What is a phenylalanine doing on the rim of a small protein, where water could reach it? Here it reaches across to the target and settles among alanines, an aspartate, a serine, a tyrosine and an isoleucine. The target is a bifunctional nuclease family protein from a Bacteroidales bacterium, and the binder is a minibinder of 68 residues. Everything below is computed, not measured: the structures are models, and each verdict on binding rests on how a structure prediction model rates the interface.

Target sequence: MDKEVEIVVQQIADSQIEIGAYALILKERKGDRNLVIIIGTPEAQSITLKIAGIQSQRPLTHDLLKAVIDYLNATVQKVLIYKSEKGIYHSYIFLEKENKETIQIDSRTSDAIALALRCNVPIYIYESILEREKIQITKETKPQSTIKEQTSLESLEEALNKAVEEENYELASVLRDKIERIKSQQ

Starting binder sequence: QDIIIDGLRIALFKNLLEDEYPYHVVIRDEDGNAFLIMIPADDDTPLEELIEVGIEAYRRAHAELYGQ

Modelled complex:
């Protein structure tokens, strides 16, 4: 039998390389293992607002979902991450209906987590998945820095030139795409 | 989408909420090891410097893992 391990949301971070990708960082509640799940912009916004304690003026999608569940007199019990394949995580949302029947609803893990946070219910993952997908966290000392008065765009263009000079064309491509995005926003 | 340097799959993230470690470098190697390197850097730190810090941290952790 695969054991259920409780995990908690720790942080959410914006990709500096891929537009619209966010890292959701989770930690084992009574242990030292960590998990990183890649999620999209709408789910990241939803989770970030809840973590930050920011009340939106209008209910967002996950607020509406909770409201529907509440109006039907059902109760969210827990969320379980039950499967992972090539970075794609699958979850069940466990509901207790008014008649006390328990149902499980298949969900994207990002949506299940956004709902769990709003309902203040635990998030679980199978032991085998956590052990397989765990990531080791290392904290570094602050890099020695020379203060540069260059703009963000100017700094990126210099990094691009250096990457090309060093024949790091994969990095150069990433930097070129980021520079173009910034210029298109001006 | 990750970048590839010397067989390492590398992603770079910046925390959306305030943190002592605003930057995270995620590195996955060909042996299936995965590392998240938390970096306490200023907002104007060049991305290539952050990636270099991450790769060096990976190399130290990898050496400790395999006794090298």
């Amino acid at each position: 039998m695969d054991k259920e391990v409780e995990i908690v949301v720790q942080q959410i971070a914006d990709s500096q390389i891929e537009i619209g990708a966010y890292a959701l960082i989770l930690k084992e509640r009574k242990g030292d293992r960590n998990l990183v799940i890649i999620i999209g912009t709408p789910e990241a916004q939803s989770i970030t607002l809840k973590i930050a304690g920011i009340q939106s003026q209008r209910p967002l999608t996950h607020d509406l979902l909770k409201a529907v569940i509440d109006y039907l007199n059902a109760t969210v019990q827990k969320v379980l991450i039950y499967k992972s394949e090539k970075g794609i995580y699958h979850s069940y949302i466990f509901l207790e209906k008014e008649n006390k029947e328990t149902i499980q609803i298949d969900s994207r893990t990002s949506d299940a987590i956004a709902l769990a946070l709003r309902c203040n219910v635990p998030i679980y993952i199978y032991e085998s998945i956590l052990e397989r997908e765990k990531i080791q966290i290392t904290k570094e000392t602050k890099p020695q820095s020379t203060i540069k008065e260059q703009t963000s765009l100017e700094s990126l263009e210099e990094a691009l030139n250096k990457a090309v000079e060093e024949e790091n064309y994969e990095l150069a491509s990433v930097l070129r795409d980021k520079i173009e995005r910034i210029k298109s926003q001006q | 989408q990750d970048i590839i340097i010397d067989g390492l799959r590398i992603a770079l993230f910046k925390n959306l909420l305030e943190d002592e470690y605003p930057y995270h470098v995620v590195i996955r190697d060909e042996d299936g090891n995965a590392f998240l390197i938390m970096i306490p850097a200023d907002d104007d730190t060049p991305l290539e410097e952050l990636i270099e810090v991450g790769i060096e941290a990976y190399r130290r952790a990898h050496a400790e893992l395999y006794g090298q």

That phenylalanine is the binder's Phe13, and its neighbors are the target's Ala13, Asp14, Ser15, Tyr22, Ala23 and Ile38. Around it, two binder strands pair with the target backbone: strand 2 along Ile12 to Gln16, strand 4 along Gln136 to Glu140. A binder helix adds Arg60, which forms a salt bridge with the target's Glu140. The starting design is the first incumbent.

## Trial 1: aspartate 44 to glutamine

Q: Asp44 sits in a binder loop and has no steady contact with the target. Is the aspartate 44 to glutamine variant predicted to bind the target more strongly?

A: No, its predicted binding appears comparable, and the incumbent stays. Gln44 finds no steady contact either. Nearby, Ala41 loses Pro143 and Asp42 loses its salt bridge with Lys142, yet the prediction hardly moves. Position 44 probably matters little because it doesn't touch the target.

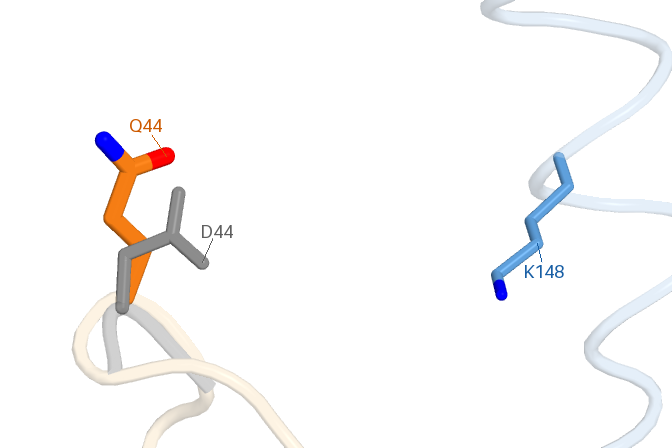
Aspartate 44 to glutamine, with the old side chain gray, the new one orange and the target's Lys148 blue. Dashes in these pictures mark polar contacts in a single prediction; only those that persist from model to model count as bonds in the text.

## Trial 2: leucine 16 to phenylalanine

Q: The binder's Leu16, in a loop, packs on the target's Ile12, Ala13, Asp14, Tyr22 and Thr48, and its backbone bonds with that of Ile12. True or false: leucine 16 to phenylalanine strengthens predicted binding?

A: False; predicted binding gets weaker, and the incumbent stays. Phe16 keeps only Asp14, and the backbone bond is gone. The likely reason is size: the bulkier aromatic ring doesn't seem to fit where leucine nestles.

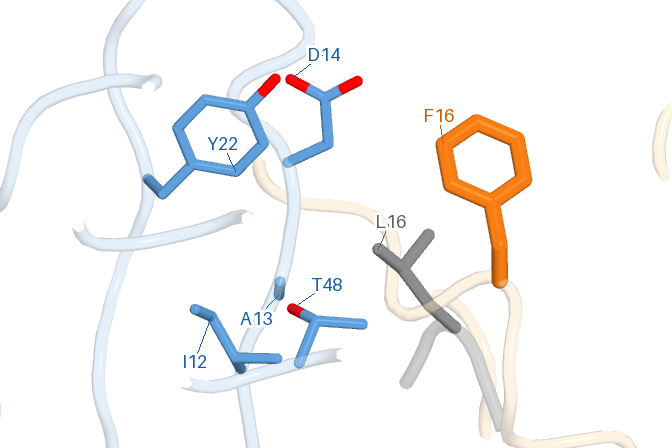
Leucine 16 to phenylalanine, beside the target's Ile12, Ala13, Asp14, Tyr22 and Thr48.

## Trial 3: proline 40 to aspartate

Q: Pro40, at the end of strand 4, packs on the target's Glu140, Thr141 and Lys142. Had the design carried proline 40 to aspartate, would it be predicted to hold the target more firmly?

A: Yes, more firmly by prediction, and this variant becomes the incumbent. Asp40 pairs backbone to backbone with Glu140 and Lys142 and still packs on Thr141. Proline lacks the backbone N–H that other residues have, so replacing it plausibly lets the strand pairing run further.

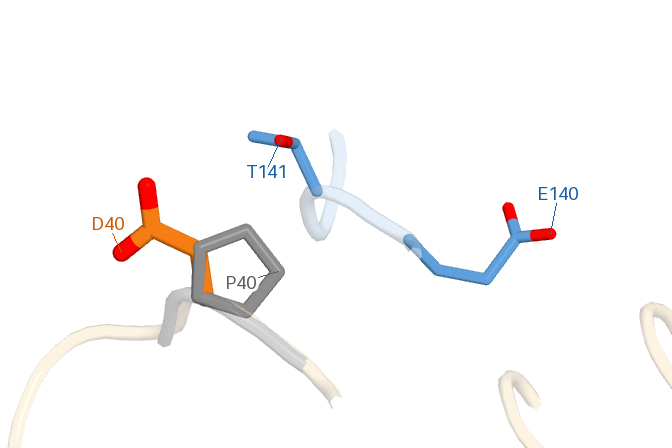
Proline 40 to aspartate, with the old binder laid onto the new pose near the target's Glu140 and Thr141.

## Trial 4: lysine 14 to arginine

Q: Lys14, in strand 2, shares backbone bonds with the target's Asp14 and packs on Gln16. Assuming lysine 14 to arginine were built, would it be predicted to beat the incumbent?

A: Probably not; the two are predicted to be even, and the incumbent stays. Arg14 keeps both contacts. Both side chains are long and positively charged, which likely explains the tie.

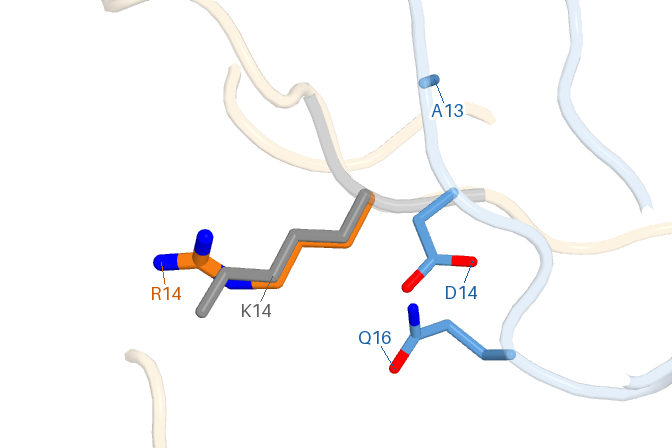
Lysine 14 to arginine, near the target's Ala13, Asp14 and Gln16.

## Trial 5: isoleucine 4 to serine, with asparagine 15 to histidine

Q: Ile4, in strand 1, has no steady target contact; Asn15, in strand 2, packs on the target's Gln11. Is the variant with both substitutions predicted to bind more strongly?

A: No, it appears to bind much more weakly by prediction, and the incumbent stays. The contacts don't explain so large a fall: His15 still packs on Gln11 and even gains a hydrogen bond to it, while Ser4 touches nothing on the target. Putting a polar serine in place of a greasy isoleucine may unsettle the binder itself, but this trial can't separate the two substitutions.

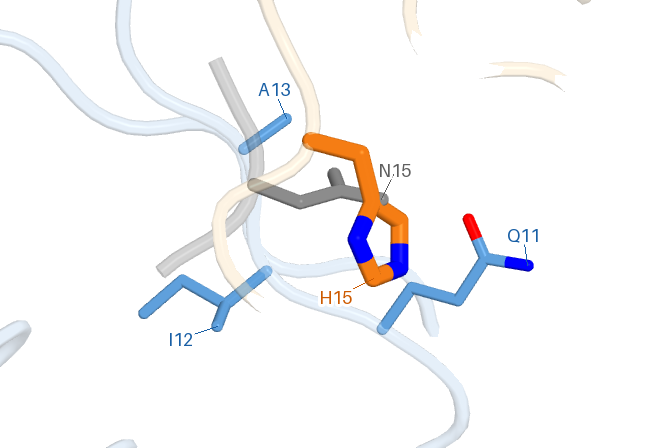
Asparagine 15 to histidine, near the target's Gln11, Ile12 and Ala13.

## Trial 6: methionine 38 to glutamate

Q: Met38, in strand 4, packs on the target's Ile137 and Lys139, while its backbone pairs with Thr138 and Glu140. True or false: methionine 38 to glutamate strengthens predicted binding?

A: False; predicted binding is essentially unchanged, and the incumbent stays. Glu38 keeps the backbone pairing and Ile137, and forms a salt bridge with Lys139. That attraction between opposite charges may make up for the greasy contact given away.

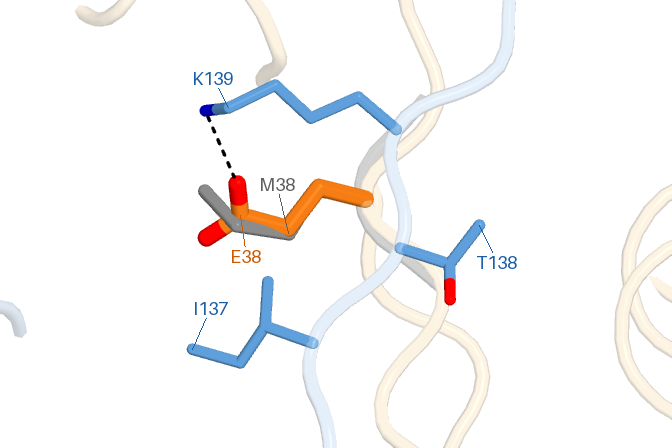
Methionine 38 to glutamate, beside the target's Ile137, Thr138 and Lys139.

## Trial 7: asparagine 15 to proline

Q: Asn15 is back, the last residue of strand 2 before the loop, packing on the target's Gln11. Had the design carried asparagine 15 to proline, would it be predicted to hold on more firmly?

A: Yes, more firmly by prediction, and proline 15 joins the incumbent. Pro15 still packs on Gln11. The gains are next door, where Leu17 now packs on Gln11 and Ile12 and makes a backbone hydrogen bond to Gln11; Tyr21 loses Glu140. Proline is rigid, and that may help steady the loop.

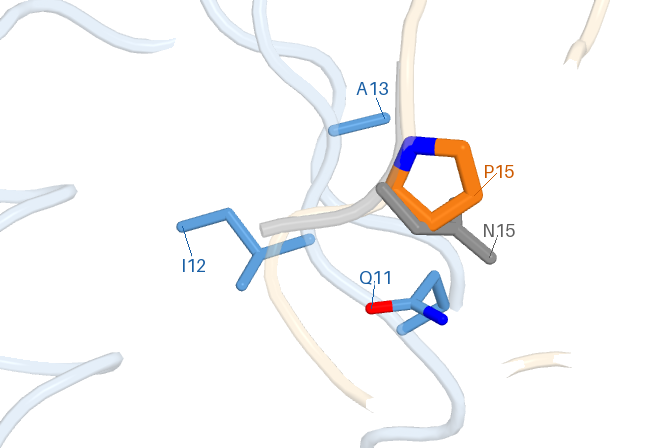
Asparagine 15 to proline, near the target's Gln11, Ile12 and Ala13.

## Trial 8: lysine 14 to arginine, beside proline 15

Q: Lys14 still pairs with the target's Asp14 and packs on Gln16, but its neighbor is now a proline. Assuming lysine 14 to arginine were built here, would it be predicted to beat the incumbent?

A: Probably not; they are predicted to be even, and the incumbent stays. Arg14 repeats lysine's contacts, and the shared positive charge again seems to make the two interchangeable.

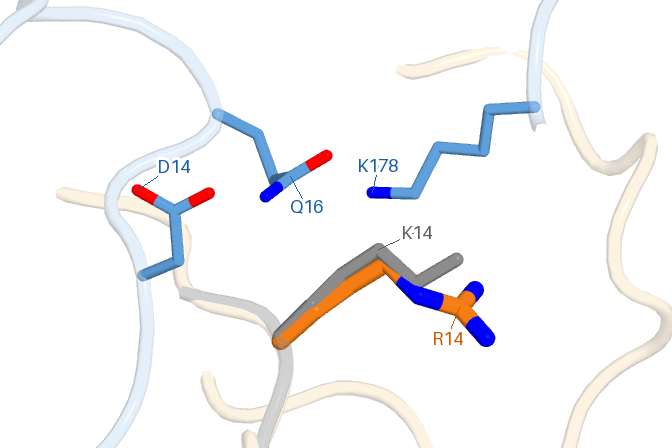
Lysine 14 to arginine, with the old binder laid onto the new pose near the target's Asp14, Gln16 and Lys178.

## Trial 9: leucine 17 to isoleucine

Q: Leu17, in the loop, packs on the target's Gln11, Ile12 and Ile51 and has a backbone hydrogen bond to Gln11. Is the leucine 17 to isoleucine variant predicted to bind more strongly?

A: No, its predicted binding appears comparable, and the incumbent stays. Ile17 gives up Ile12 but keeps the rest. The two side chains are equally greasy and alike in size, so a tie is unsurprising.

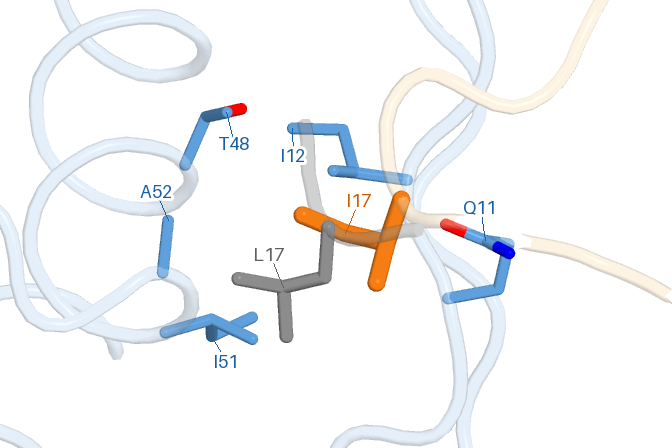
Leucine 17 to isoleucine, among the target's Gln11, Ile12, Thr48, Ile51 and Ala52.

## Trial 10: leucine 12 to valine

Q: Leu12, in strand 2, packs on the target's Gln16 and Ile17 and pairs with the backbone of Gln16. True or false: leucine 12 to valine strengthens predicted binding?

A: False; predicted binding is essentially unchanged, and the incumbent stays. Val12 keeps every contact. It is a little smaller but just as nonpolar, which is apparently enough here.

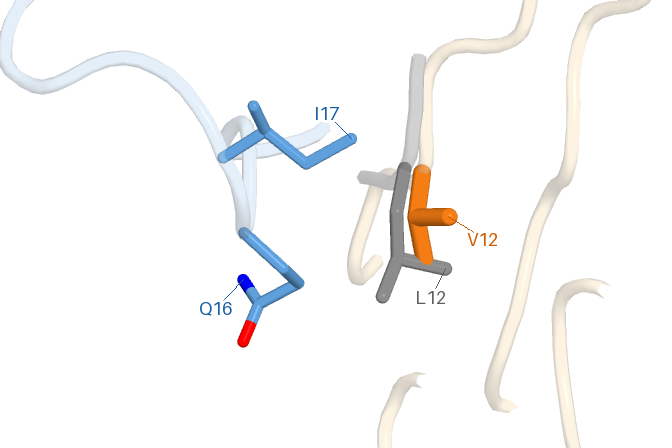
Leucine 12 to valine, beside the target's Gln16 and Ile17.

## Trial 11: aspartate 2 to glycine, with histidine 24 to tyrosine

Q: Asp2, near the binder's start, lies close to the target's Glu18, a like charge. His24, in strand 3, only grazes Gln11 and Ile25. Had the design carried both substitutions, would it be predicted to hold on more firmly?

A: Yes, more firmly by prediction, and both substitutions enter the incumbent. Tyr24 packs properly on Gln11 and Ile25, while Gly2 touches nothing. Some contacts go, including Asp19's hydrogen bond to Gln11. The larger aromatic ring and the removed charge repulsion could each help, but nothing here tells them apart.

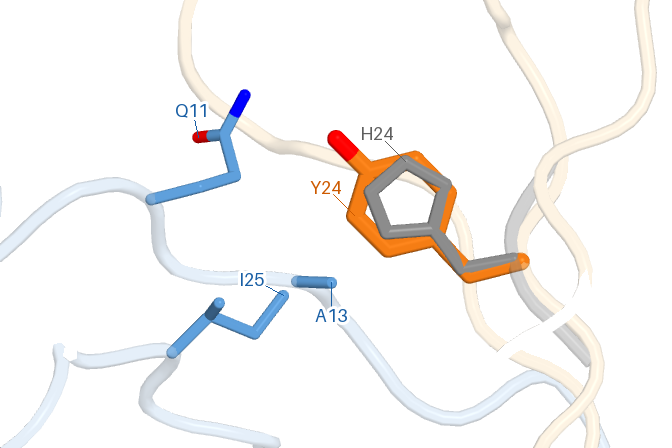
Histidine 24 to tyrosine, near the target's Gln11, Ala13 and Ile25.

## Trial 12: methionine 38 to aspartate

Q: Met38 again packs on the target's Ile137 and Lys139, with its backbone paired to Thr138 and Glu140. Assuming methionine 38 to aspartate were built, would it be predicted to beat the incumbent?

A: Probably not; it is predicted to fall far short, and the incumbent stays. Asp38 keeps the backbone pairing and Lys139 but loses Ile137, and no salt bridge appears. Aspartate is shorter than glutamate, which may be why it fails to repay what methionine gave.

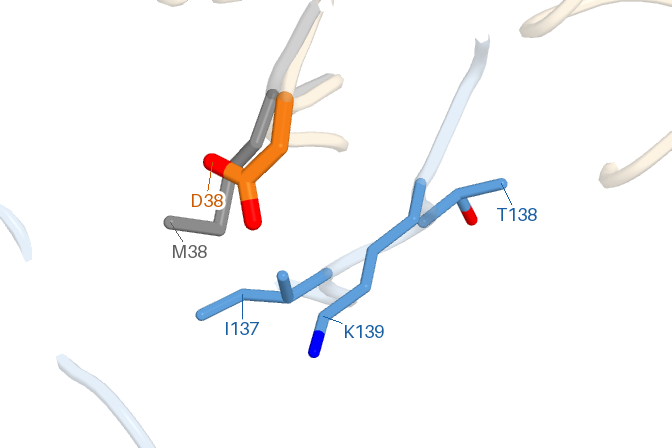
Methionine 38 to aspartate, beside the target's Ile137, Thr138 and Lys139.

## Trial 13: lysine 14 to arginine, with tyrosine 24 in place

Q: Lys14 holds the same contacts, Asp14 and Gln16 of the target, now in a binder carrying Tyr24. Is the lysine 14 to arginine variant predicted to bind more strongly?

A: No, its predicted binding appears comparable, and the incumbent stays. Arg14 makes the same contacts, as its matching charge would suggest.

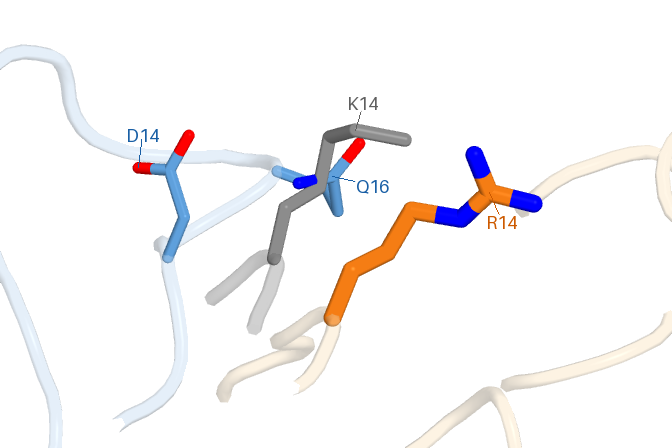
Lysine 14 to arginine, near the target's Asp14 and Gln16.

## Trial 14: isoleucine 10 to valine, with lysine 14 to arginine

Q: Ile10, in strand 2, only brushes the target's Ile17; Lys14 pairs with Asp14 and packs on Gln16. True or false: the two substitutions together strengthen predicted binding?

A: False; predicted binding is essentially unchanged, and the incumbent stays. Val10 brushes Ile17 just as lightly, and Arg14 keeps lysine's contacts. Both swaps preserve the character of the side chain, greasy or charged, which fits the tie.

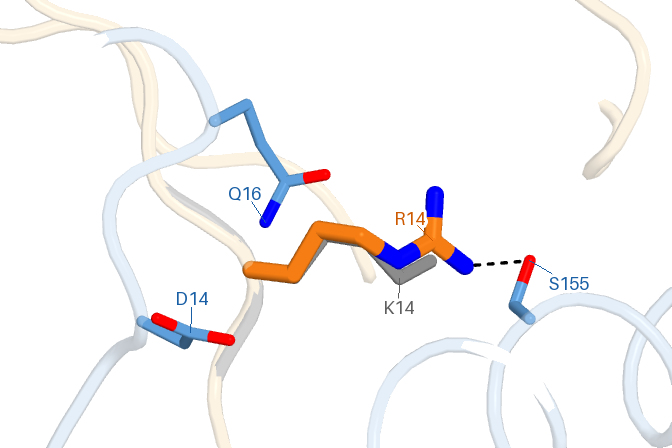
Lysine 14 to arginine, with the old binder laid onto the new pose near the target's Asp14, Gln16 and Ser155.

## Trial 15: alanine 34 to serine, with alanine 61 to lysine

Q: Ala34, in strand 4, packs on the target's Ile135 and pairs with the backbone of Gln136. Ala61, in the helix, lies at the edge of Thr138. Had the design carried both substitutions, would it be predicted to hold on more firmly?

A: No, about as firmly as before by prediction, and the incumbent stays. Ser34 keeps both contacts, and Lys61 merely skims Gln136 and Thr138. Serine is nearly as small as alanine, so the strand probably sits as it did.

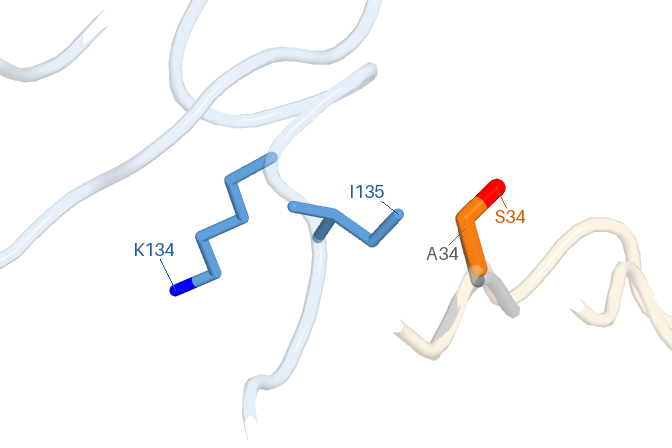
Alanine 34 to serine, with the old binder laid onto the new pose near the target's Lys134 and Ile135.

## Trial 16: leucine 47 to asparagine

Q: Leu47, in the helix, makes only glancing contact with the target's Gln16. Assuming leucine 47 to asparagine were built, would it be predicted to beat the incumbent?

A: Probably not; they are predicted to be even, and the incumbent stays. Asn47 makes the same glancing contact. With so little touching the target, even a change from greasy to polar seems to cost nothing.

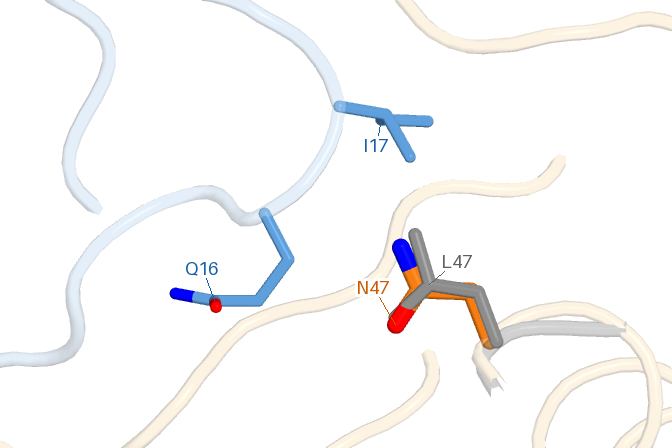
Leucine 47 to asparagine, with the old binder laid onto the new pose near the target's Gln16 and Ile17.

## Trial 17: valine 26 to isoleucine, with valine 53 to isoleucine

Q: Val26, in strand 3, skims the target's Ile135; Val53, in the helix, packs on Lys142. Is the variant with both substitutions predicted to bind more strongly?

A: No, its predicted binding appears comparable, and the incumbent stays. Ile26 now packs on Val36, and Ile53 stays on Lys142. Elsewhere Thr45 gains a hydrogen bond to Lys142 while Asp42 loses Gln144. The extra greasy bulk seems to bring no net gain.

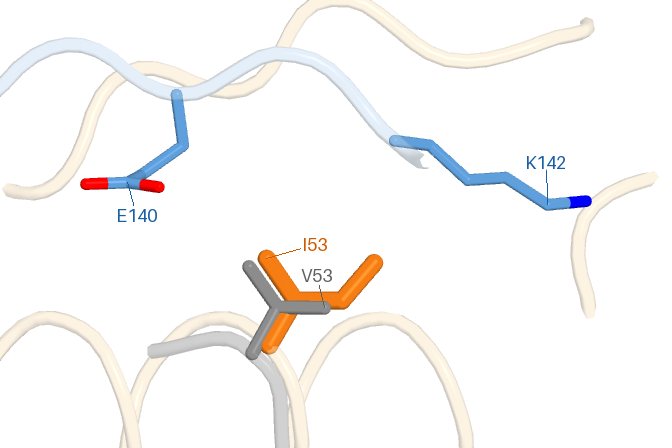
Valine 53 to isoleucine, near the target's Glu140 and Lys142.

## What this target wants

Q: Which design stands at the end?

A: The incumbent from trial 11, carrying glycine 2, proline 15, tyrosine 24 and aspartate 40. It is predicted to bind far better than the starting design.

Final binder sequence: QGIIIDGLRIALFKPLLEDEYPYYVVIRDEDGNAFLIMIDADDDTPLEELIEVGIEAYRRAHAELYGQ

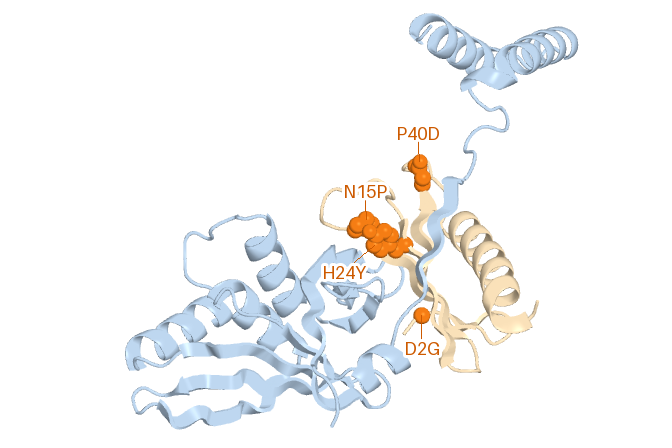
The whole final complex, with the target pale blue, the binder pale orange and the side chains that differ from the start shown as orange spheres.

Q: What, then, do the predictions favor in a binder for this site?

A: Two strands that pair with the target's backbone, along Ile12 to Gln16 and along Gln136 to Lys142. At position 40, aspartate is favored over proline, which fits the longer pairing seen there. Position 38 wants a side chain that reaches Ile137: methionine or glutamate will do, while aspartate is best avoided.

Position 16 favors leucine and disfavors phenylalanine. Positions 12 and 17 accept greasy side chains of middling size, and position 14 takes either lysine or arginine. Position 15 favors proline over asparagine; histidine there remains unjudged, since it came with serine 4. Tyrosine 24 looks promising against Gln11 and Ile25, but it arrived with glycine 2, so the credit is shared.

Phe13, with its many neighbors, and Arg60, with its salt bridge to Glu140, look important in the model, though no trial tests them. Positions 44 and 47, which scarcely meet the target, appear free to vary.